A glutamine on a helix of the target, a bacterial FHA domain-containing protein, lay at the centre of the site, hydrogen-bonded to both CDR1 and CDR2 of the starting nanobody. All structures and outcomes here were predicted by a model, and binding was never measured.

Target: MAHRYKLGKGETCSLLVEEESISPEHAVFIDCGDYLRIEDISKNGTYLVRHSVRRRLTKHVIEPLRNDDVLFFGYMDQAFDVHEIFSQIKAMRLPVGSQRVRCGVHGIIHMENKRCPLCPP

Starting nanobody: QVQLQESGGGLVEAGGSLRLSCLGSGLPSNFKDTGWFRQAPGKEREFVASISNSGSLKNYADSVKGRFTISRDNAKNTVYLQMSSLKPEDTAVYYCAGWDDDGDYVWGQGTQVTVSS

A model of the two together, with the target as the first chain:
Amino acid sequence: MAHRYKLGKGETCSLLVEEESISPEHAVFIDCGDYLRIEDISKNGTYLVRHSVRRRLTKHVIEPLRNDDVLFFGYMDQAFDVHEIFSQIKAMRLPVGSQRVRCGVHGIIHMENKRCPLCPP
Amino acid sequence: QVQLQESGGGLVEAGGSLRLSCLGSGLPSNFKDTGWFRQAPGKEREFVASISNSGSLKNYADSVKGRFTISRDNAKNTVYLQMSSLKPEDTAVYYCAGWDDDGDYVWGQGTQVTVSS
């Protein structure tokens, strides 16, 4: 079952954007595992930039997003990279202590709760 | 080397407030997201809050929504967690983390928060 995450300035939203032109419930992101879908539900619109083409999303129409897409909400000048939104959503689901990390010195992938085997104790 | 250093933990009475700080040094530009996680004794580490690099997008766990506020000061390379209306169940070691789009994380050492009833 795909999880839904509301973006907006309202208290019911998981993804909070505190800006006057943003609706209390502005958009819904649908987590499809490997990608996101979006539904615009706003008053002032949601704008998608893909391959340098900007267009307004059709309200209440669900459509797929690509990681290199950029969104603008309402009248904001602030760009919102889809890959960053997706990264935030993934963090909310992540059980910690099981993460693999890369040592900044040696490049060895090791569990987050253990020292890189090549680093001195 | 990237280092995250938490501070501001301590002992506080229920209903009280604390502000945690996470100072990041050497964070590469591709580590755009920063957040707070916590781990109580005998439990798994759980998500608390996160903030995007610009500060425009914030996320909170349901258990802290309305009580905790995440913010950042990019001039100081610092992310803050303002904790209000603290409850004994908020007692945990709080960890700062930064991550990139590939899901690679860097963790701080943690700061203890203890809320007495």
């Amino acid at each position: 079952m795909a999880h839904r995450y509301k973006l907006g300035k309202g208290e019911t939203c998981s993804l909070l954007v505190e800006e006057e032109s943003i609706s209390p419930e502005h958009a819904v992101f649908i987590d499809c595992g490997d990608y996101l879908r979006i539904e615009d539900i706003s008053k002032n619109g949601t704008y998608l930039v893909r391959h340098s083409v900007r267009r307004r999303l059709t309200k209440h129409v669900i459509e797929p997003l690509r990681n290199d897409d950029v969104l603008f909400f309402g009248y904001m000048d602030q760009a919102f990279d889809v890959h960053e939104i997706f990264s935030q959503i993934k963090a909310m689901r992540l059980p910690v202590g099981s993460q693999r990390v890369r040592c900044g010195v040696h490049g060895i992938i090791h569990m987050e709760n253990k020292r890189c085997p090549l680093c001195p104790p | 080397q990237v280092q995250l250093q938490e501070s501001g933990g301590g002992l506080v009475e229920a209903g009280g407030s604390l502000r945690l700080s996470c100072l990041g040094s050497g964070l590469p530009s591709n580590f755009k997201d920063t957040g707070w996680f916590r781990q109580a004794p005998g439990k798994e580490r759980e998500f608390v809050a996160s903030i995007s690099n610009s500060g425009s997008l914030k996320n909170y766990a349901d258990s802290v929504k309305g009580r905790f506020t995440i913010s950042r000061d990019n001039a100081k390379n610092t992310v803050y967690l303002q904790m209000s209306s603290l409850k004994p169940e908020d007692t945990a070691v709080y960890y700062c983390a930064g991550w990139d789009d590939d899901g690679d994380y860097v963790w701080g050492q943690g700061t203890q928060v203890t809320v007495s009833s």

Numbering runs sequentially along each chain, without an antibody scheme. The glutamine was target Gln88, flanked on its helix by Glu84, Ser87, Ala91 and Met92. All mutations were made in the binder, each time on the best design so far, called the baseline.

## Design 1: Leu57Ala/Tyr105Phe

Binder Leu57 in CDR2 rested against target Leu15, Ile85 and Gln88, and binder Tyr105 in CDR3 against target Leu94. With Leu57Ala/Tyr105Phe, the modelled interaction got weaker. The binder could not be placed reliably, though shortening the leucine plausibly removed useful hydrophobic contact.

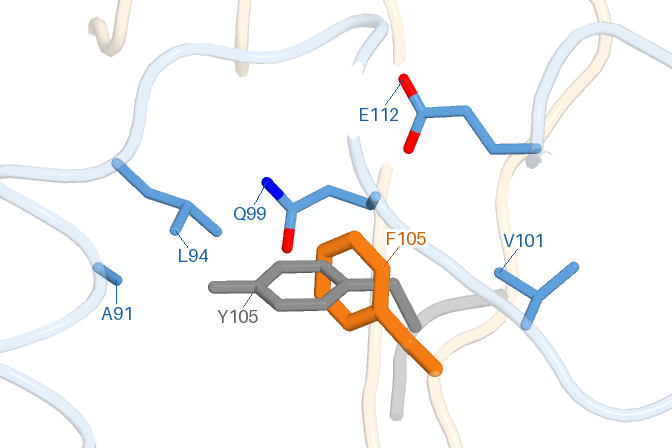
Tyr105Phe is overlaid on the earlier pose near target Ala91 and Leu94, with the old side chain gray, the new one orange and target residues blue. Only one of the repeated predictions is pictured each time, with dashes for its possible hydrogen bonds; only those that persist from model to model count as bonds in the text.

## Design 2: Asp33Asn/Ser50Gly

Asp33Asn/Ser50Gly replaced a CDR1 aspartate that hydrogen-bonded to target Ser87 and Gln88 near Glu84, and a CDR2 serine bonded to Gln88. The modelled interaction strengthened, and this became the baseline. Binder Asn33 kept both bonds, while Gly50 only grazed target Gln88. The neutral amide probably relieved repulsion from Glu84, although neither mutation was tested alone.

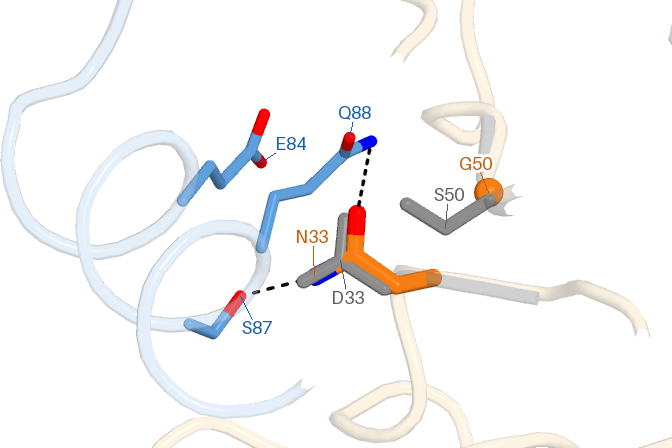
Asp33Asn/Ser50Gly is shown with target Glu84, Ser87 and Gln88.

## Design 3: Lys58Thr/Tyr105Asp

In this baseline, binder Lys58 (CDR2) and Tyr105 formed backbone hydrogen bonds with target Leu16 and Arg102, respectively. Lys58Thr/Tyr105Asp was far less likely to bind, by the model. Thr58 kept its backbone bond and Asp105 formed a salt bridge with target Arg100. However, the binder shifted and lost framework contacts with target Val96 and Glu112, which may have outweighed the new bridge.

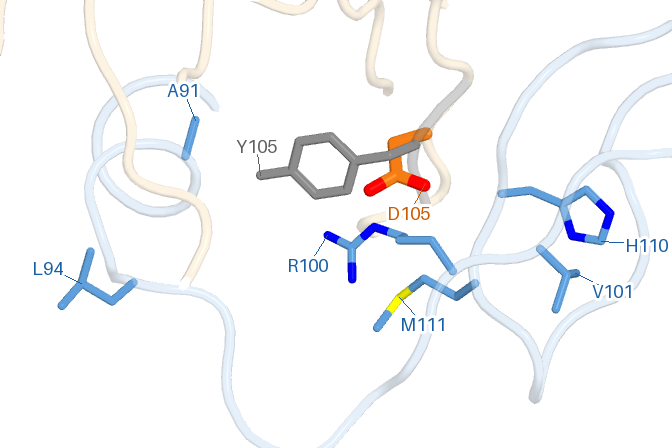
Tyr105Asp is shown with target Leu94, Arg100 and Met111.

## Design 4: Asp101Ser/Tyr105Ala

Asp101Ser/Tyr105Ala shortened two CDR3 residues, an aspartate bonded to target His83 and the tyrosine paired with the backbone of target Arg102. The modelled interaction was essentially unchanged. Ser101 still touched His83, while Ala105 made only glancing contacts. As the binder moved, new packing on target Ile108 and Leu118 perhaps offset lost framework contacts.

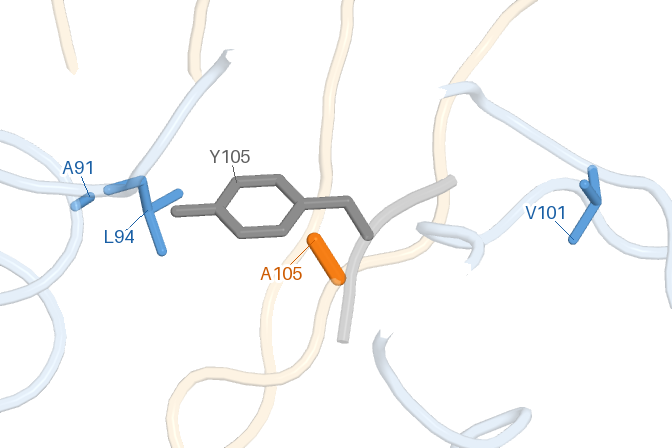
Tyr105Ala is shown with target Ala91, Leu94 and Val101.

## Design 5: Ser52Lys/Tyr105Gln

Ser52Lys/Tyr105Gln changed a CDR2 serine that skimmed target Gln88, along with the tyrosine beside target Arg102. Binding became less likely, by the model. Lys52 formed a salt bridge with target Glu84, and Gln105 met target Leu94 and Met111. These gains apparently did not compensate for a shift that broke framework contacts.

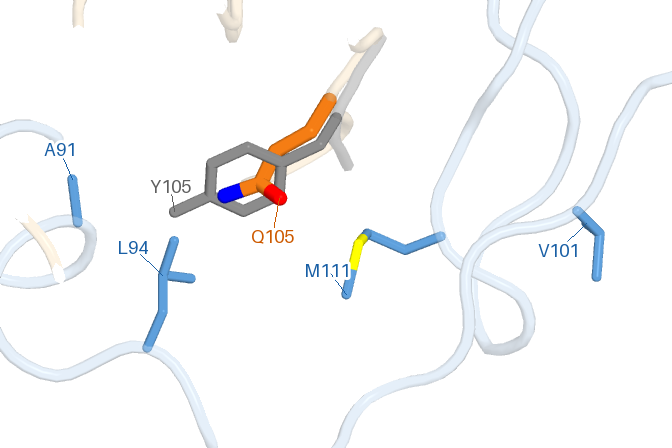
Tyr105Gln is shown with target Leu94 and Met111.

## Design 6: Lys58Glu/Asp100Tyr

Binder Lys58 paired with the backbone of target Leu16, while Asp100 in CDR3 hardly reached target Ser87. Lys58Glu/Asp100Tyr weakened the modelled interaction. Both positions kept their contacts, but binder Arg45 lost target Val96 and Glu112. Glu58 may also have been repelled by target Glu18, the lysine's salt-bridge partner in the starting complex.

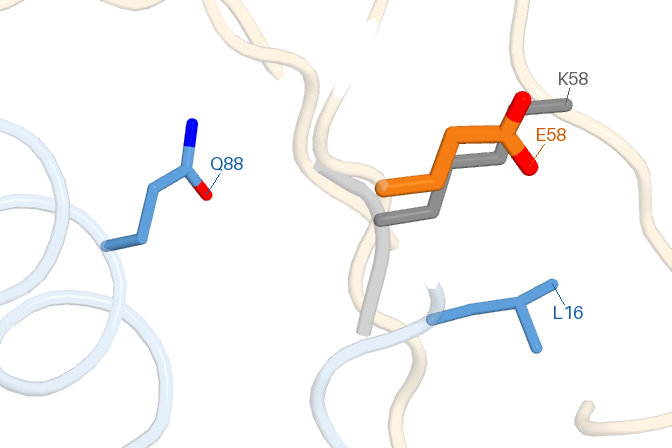
Lys58Glu is shown with target Leu16 and Gln88.

## Design 7: Asn59Leu/Trp99Leu

Asn59 in CDR2 lay against target Leu15, Gln88 and Met92, and Trp99 in CDR3 covered target Ala91 and bonded to the Ser87 backbone. The model rated Asn59Leu/Trp99Leu less likely to bind. Leu59 retained the same neighbours, whereas Leu99 only brushed Ser87. Leucine lacks the indole's broad face and hydrogen-bond donor, a likely source of the loss.

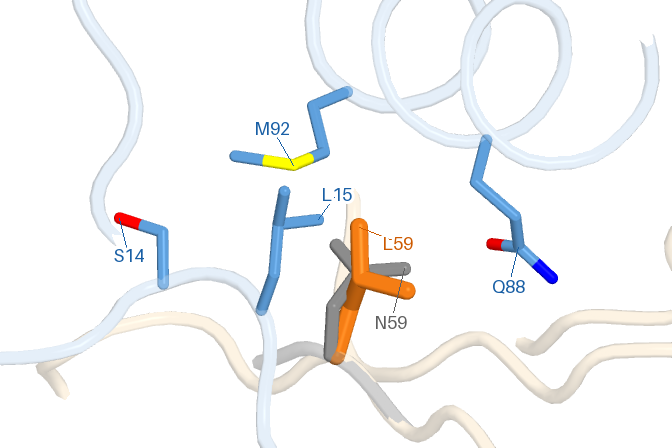
Asn59Leu is shown with target Leu15, Gln88 and Met92.

## Design 8: Ile51Asn/Tyr105Ile

Ile51Asn/Tyr105Ile altered a CDR2 isoleucine in marginal contact with target Gln88 and the tyrosine bonded to target Arg102. A weaker modelled interaction followed. The Asn51 backbone gained a bond to Gln88 as binder Leu57 lost one, and Ile105 found no lasting partner. That disengagement may have tipped the balance.

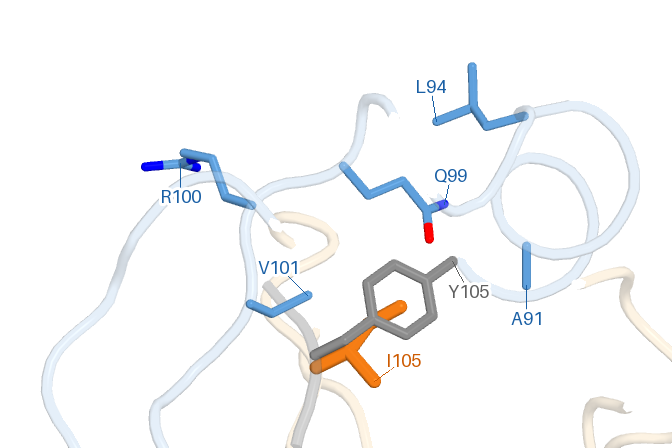
Tyr105Ile is shown with target Leu94, Arg100 and Val101.

## Design 9: Ile51Val/Leu57Phe

Binder Ile51 grazed target Gln88, and binder Leu57 nestled among target Leu15, Phe80, Ile85 and Gln88. After Ile51Val/Leu57Phe, the modelled interaction was much weaker. Val51 stayed peripheral and Phe57 additionally reached target Val17, but binder Ser56 lost target Phe80 and framework contacts with target Val96 broke. The ring may have been too bulky for this hydrophobic patch.

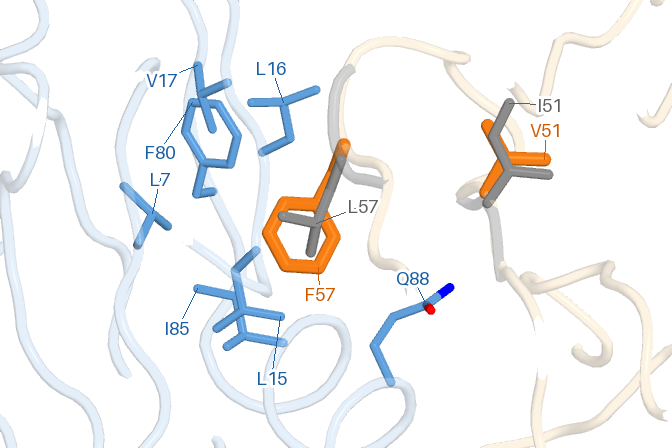
Ile51Val/Leu57Phe is shown with target Leu15, Val17, Phe80 and Ile85.

## Design 10: Phe31Leu/Asp101Asn

Phe31Leu/Asp101Asn replaced a CDR1 phenylalanine that scarcely met target Arg102 and the aspartate bonded to target His83. The modelled interaction got much stronger, making this the baseline. Leu31 had no persistent contact, while Asn101 bonded to His83 through its backbone and lay against target His83 and Glu84. CDR2 gained hydrogen bonds to target Gln78 and Glu84. Removing another negative charge near Glu84 plausibly helped, but the two mutations were not separated.

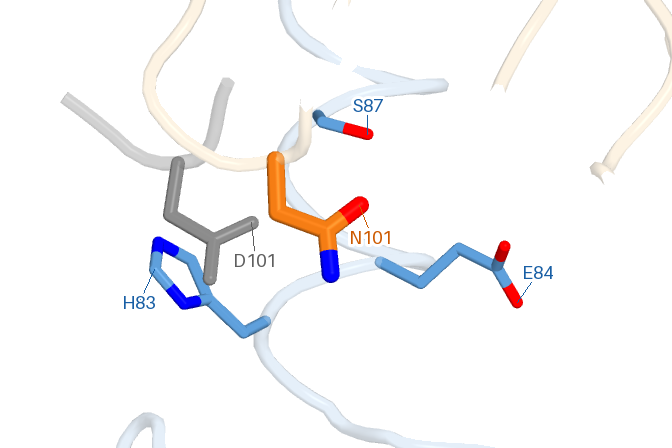
Asp101Asn is shown with target His83, Glu84 and Ser87.

## Design 11: Asp104Phe/Tyr105Asn

In CDR3, Asp104 had no stable partner, and Tyr105 now leaned on target Leu94. Asp104Phe/Tyr105Asn made binding far less likely, by the model. Phe104 reached target Val101 and Arg102, and Asn105 bonded to target Gln99 and Arg100. These contacts seemed a poor exchange for those lost at target Leu94 and Gln78.

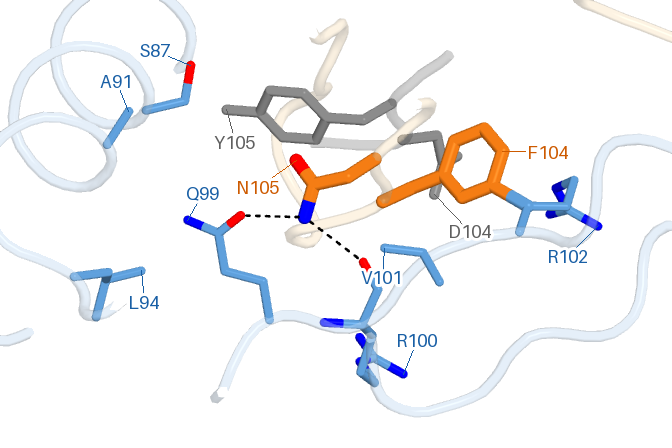
Asp104Phe/Tyr105Asn is shown with target Leu94, Gln99, Arg100 and Val101.

## Design 12: Leu57Asn/Asn101Tyr

Leu57Asn/Asn101Tyr changed the leucine seated on target Leu15, Ile85 and Gln88 and the asparagine beside target His83 and Glu84. The modelled interaction weakened sharply. No dependable placement emerged, so new contacts could not be assigned. A polar amide on the hydrophobic patch, crowding by the tyrosine, or both could have been responsible.

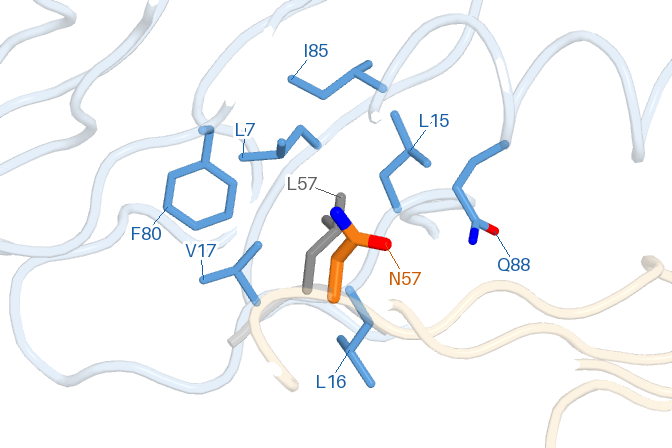
Leu57Asn is shown with target Leu15, Ile85 and Gln88.

## Design 13: Ser52Asn/Tyr105Phe

Binder Ser52 and Tyr105 touched target Glu84 and Leu94, respectively. Ser52Asn/Tyr105Phe left the modelled interaction about level and was not kept. Asn52 added a hydrogen bond to Glu84, perhaps cancelled by bonds lost elsewhere in CDR2. Phe105 covered target Ala91 and Leu94, suggesting that the tyrosine hydroxyl was dispensable and that Leu57Ala had driven the loss in design 1.

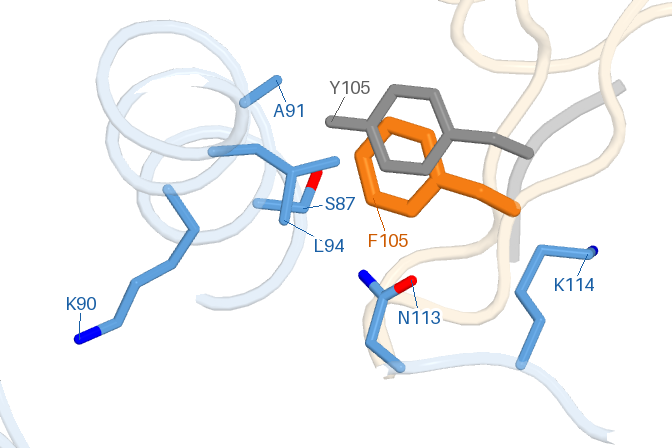
Tyr105Phe is shown with target Lys90, Ala91 and Leu94.

## Design 14: Asp104Asn/Tyr105Asp

Asp104Asn/Tyr105Asp replaced the unengaged CDR3 aspartate and the tyrosine on target Leu94. By the model, this design was much less likely to bind. Asn104 remained free, Asp105 met target Met111 instead, and CDR2 lost bonds to target Gln78 and Glu84. A short carboxylate was probably ill suited to replacing a ring against leucine.

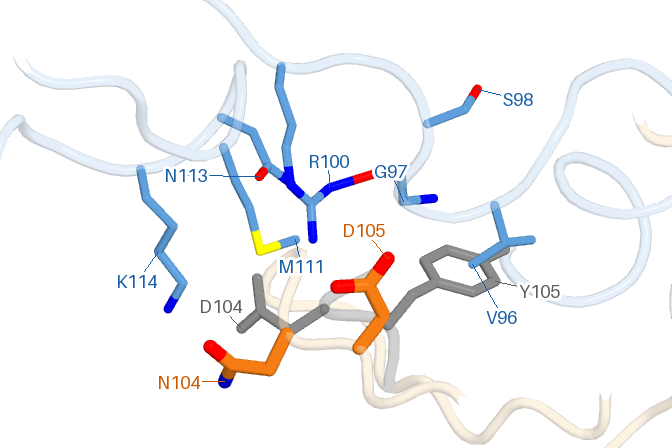
Asp104Asn/Tyr105Asp is shown with target Val96, Arg100 and Met111.

## Design 15: Asn33Leu/Ile51Met

Binder Asn33 hydrogen-bonded to target Ser87 and Gln88, and the backbone of binder Ile51 also bonded to Gln88. Asn33Leu/Ile51Met greatly weakened the modelled interaction. Leu33 touched both target residues without those bonds, and Met51 hardly reached Gln88. This suggested that position 33 needed polarity as well as neutrality, though the methionine may have contributed.

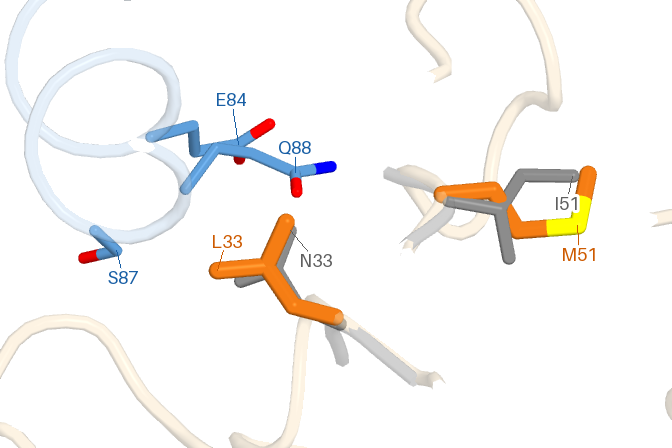
Asn33Leu/Ile51Met is shown with target Glu84, Ser87 and Gln88.

## Design 16: Trp99His/Asn101Leu

Trp99His/Asn101Leu changed the tryptophan on target Ser87 and Ala91 and the asparagine on target His83 and Glu84. The result was a far weaker modelled interaction. His99 merely skimmed Ser87, Leu101 held no steady contact, and the binder shifted. Together, the smaller ring and the missing amide probably loosened CDR3 from the helix.

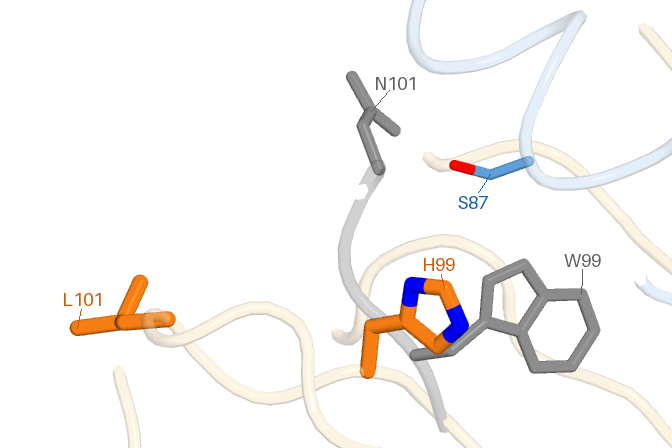
Trp99His/Asn101Leu is shown with target Ser87, the old binder overlaid on the new pose.

## What the predictions favored

The best design was design 10, carrying Phe31Leu/Asp33Asn/Ser50Gly/Asp101Asn. Its interface was confidently predicted, and its modelled interaction was much stronger than that of the starting nanobody.

Final nanobody: QVQLQESGGGLVEAGGSLRLSCLGSGLPSNLKNTGWFRQAPGKEREFVAGISNSGSLKNYADSVKGRFTISRDNAKNTVYLQMSSLKPEDTAVYYCAGWDNDGDYVWGQGTQVTVSS

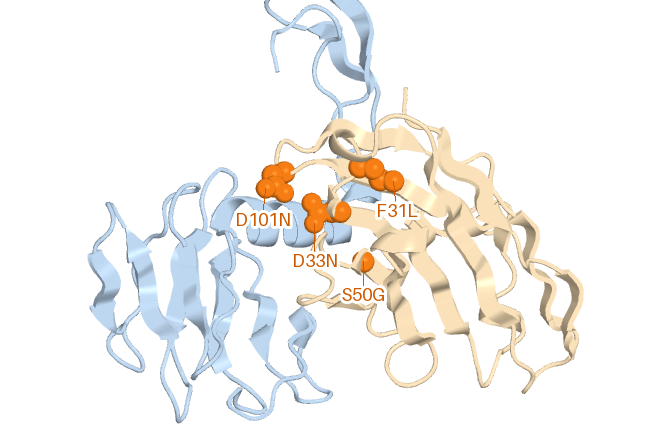
The final complex is shown with the target pale blue, the binder pale orange and side chains differing from the start as orange spheres.

Because mutations came in pairs, preferences at single positions remained inferences. Against target His83, Glu84, Ser87 and Gln88, the predictions favored neutral hydrogen-bonding side chains, namely asparagine at binder positions 33 and 101. Around this polar centre they favored well-fitted nonpolar surfaces: leucine at binder position 57 against target Leu15 and Ile85, tryptophan at 99 over target Ala91, and tyrosine or phenylalanine at 105 on target Leu94, although alanine was tolerated there in one shifted pose. Binder Lys58 was best retained beside the target strand, and framework Phe47, never varied, covered target Ala91 and Met92.

The predictions disfavored acidic residues near target Glu84, hydrophobic replacements for the two asparagines, a smaller, bulkier or polar residue at binder position 57, smaller residues at 99, and acids or amides at 105. New salt bridges brought no predicted benefit when the binder shifted and gave up existing contacts.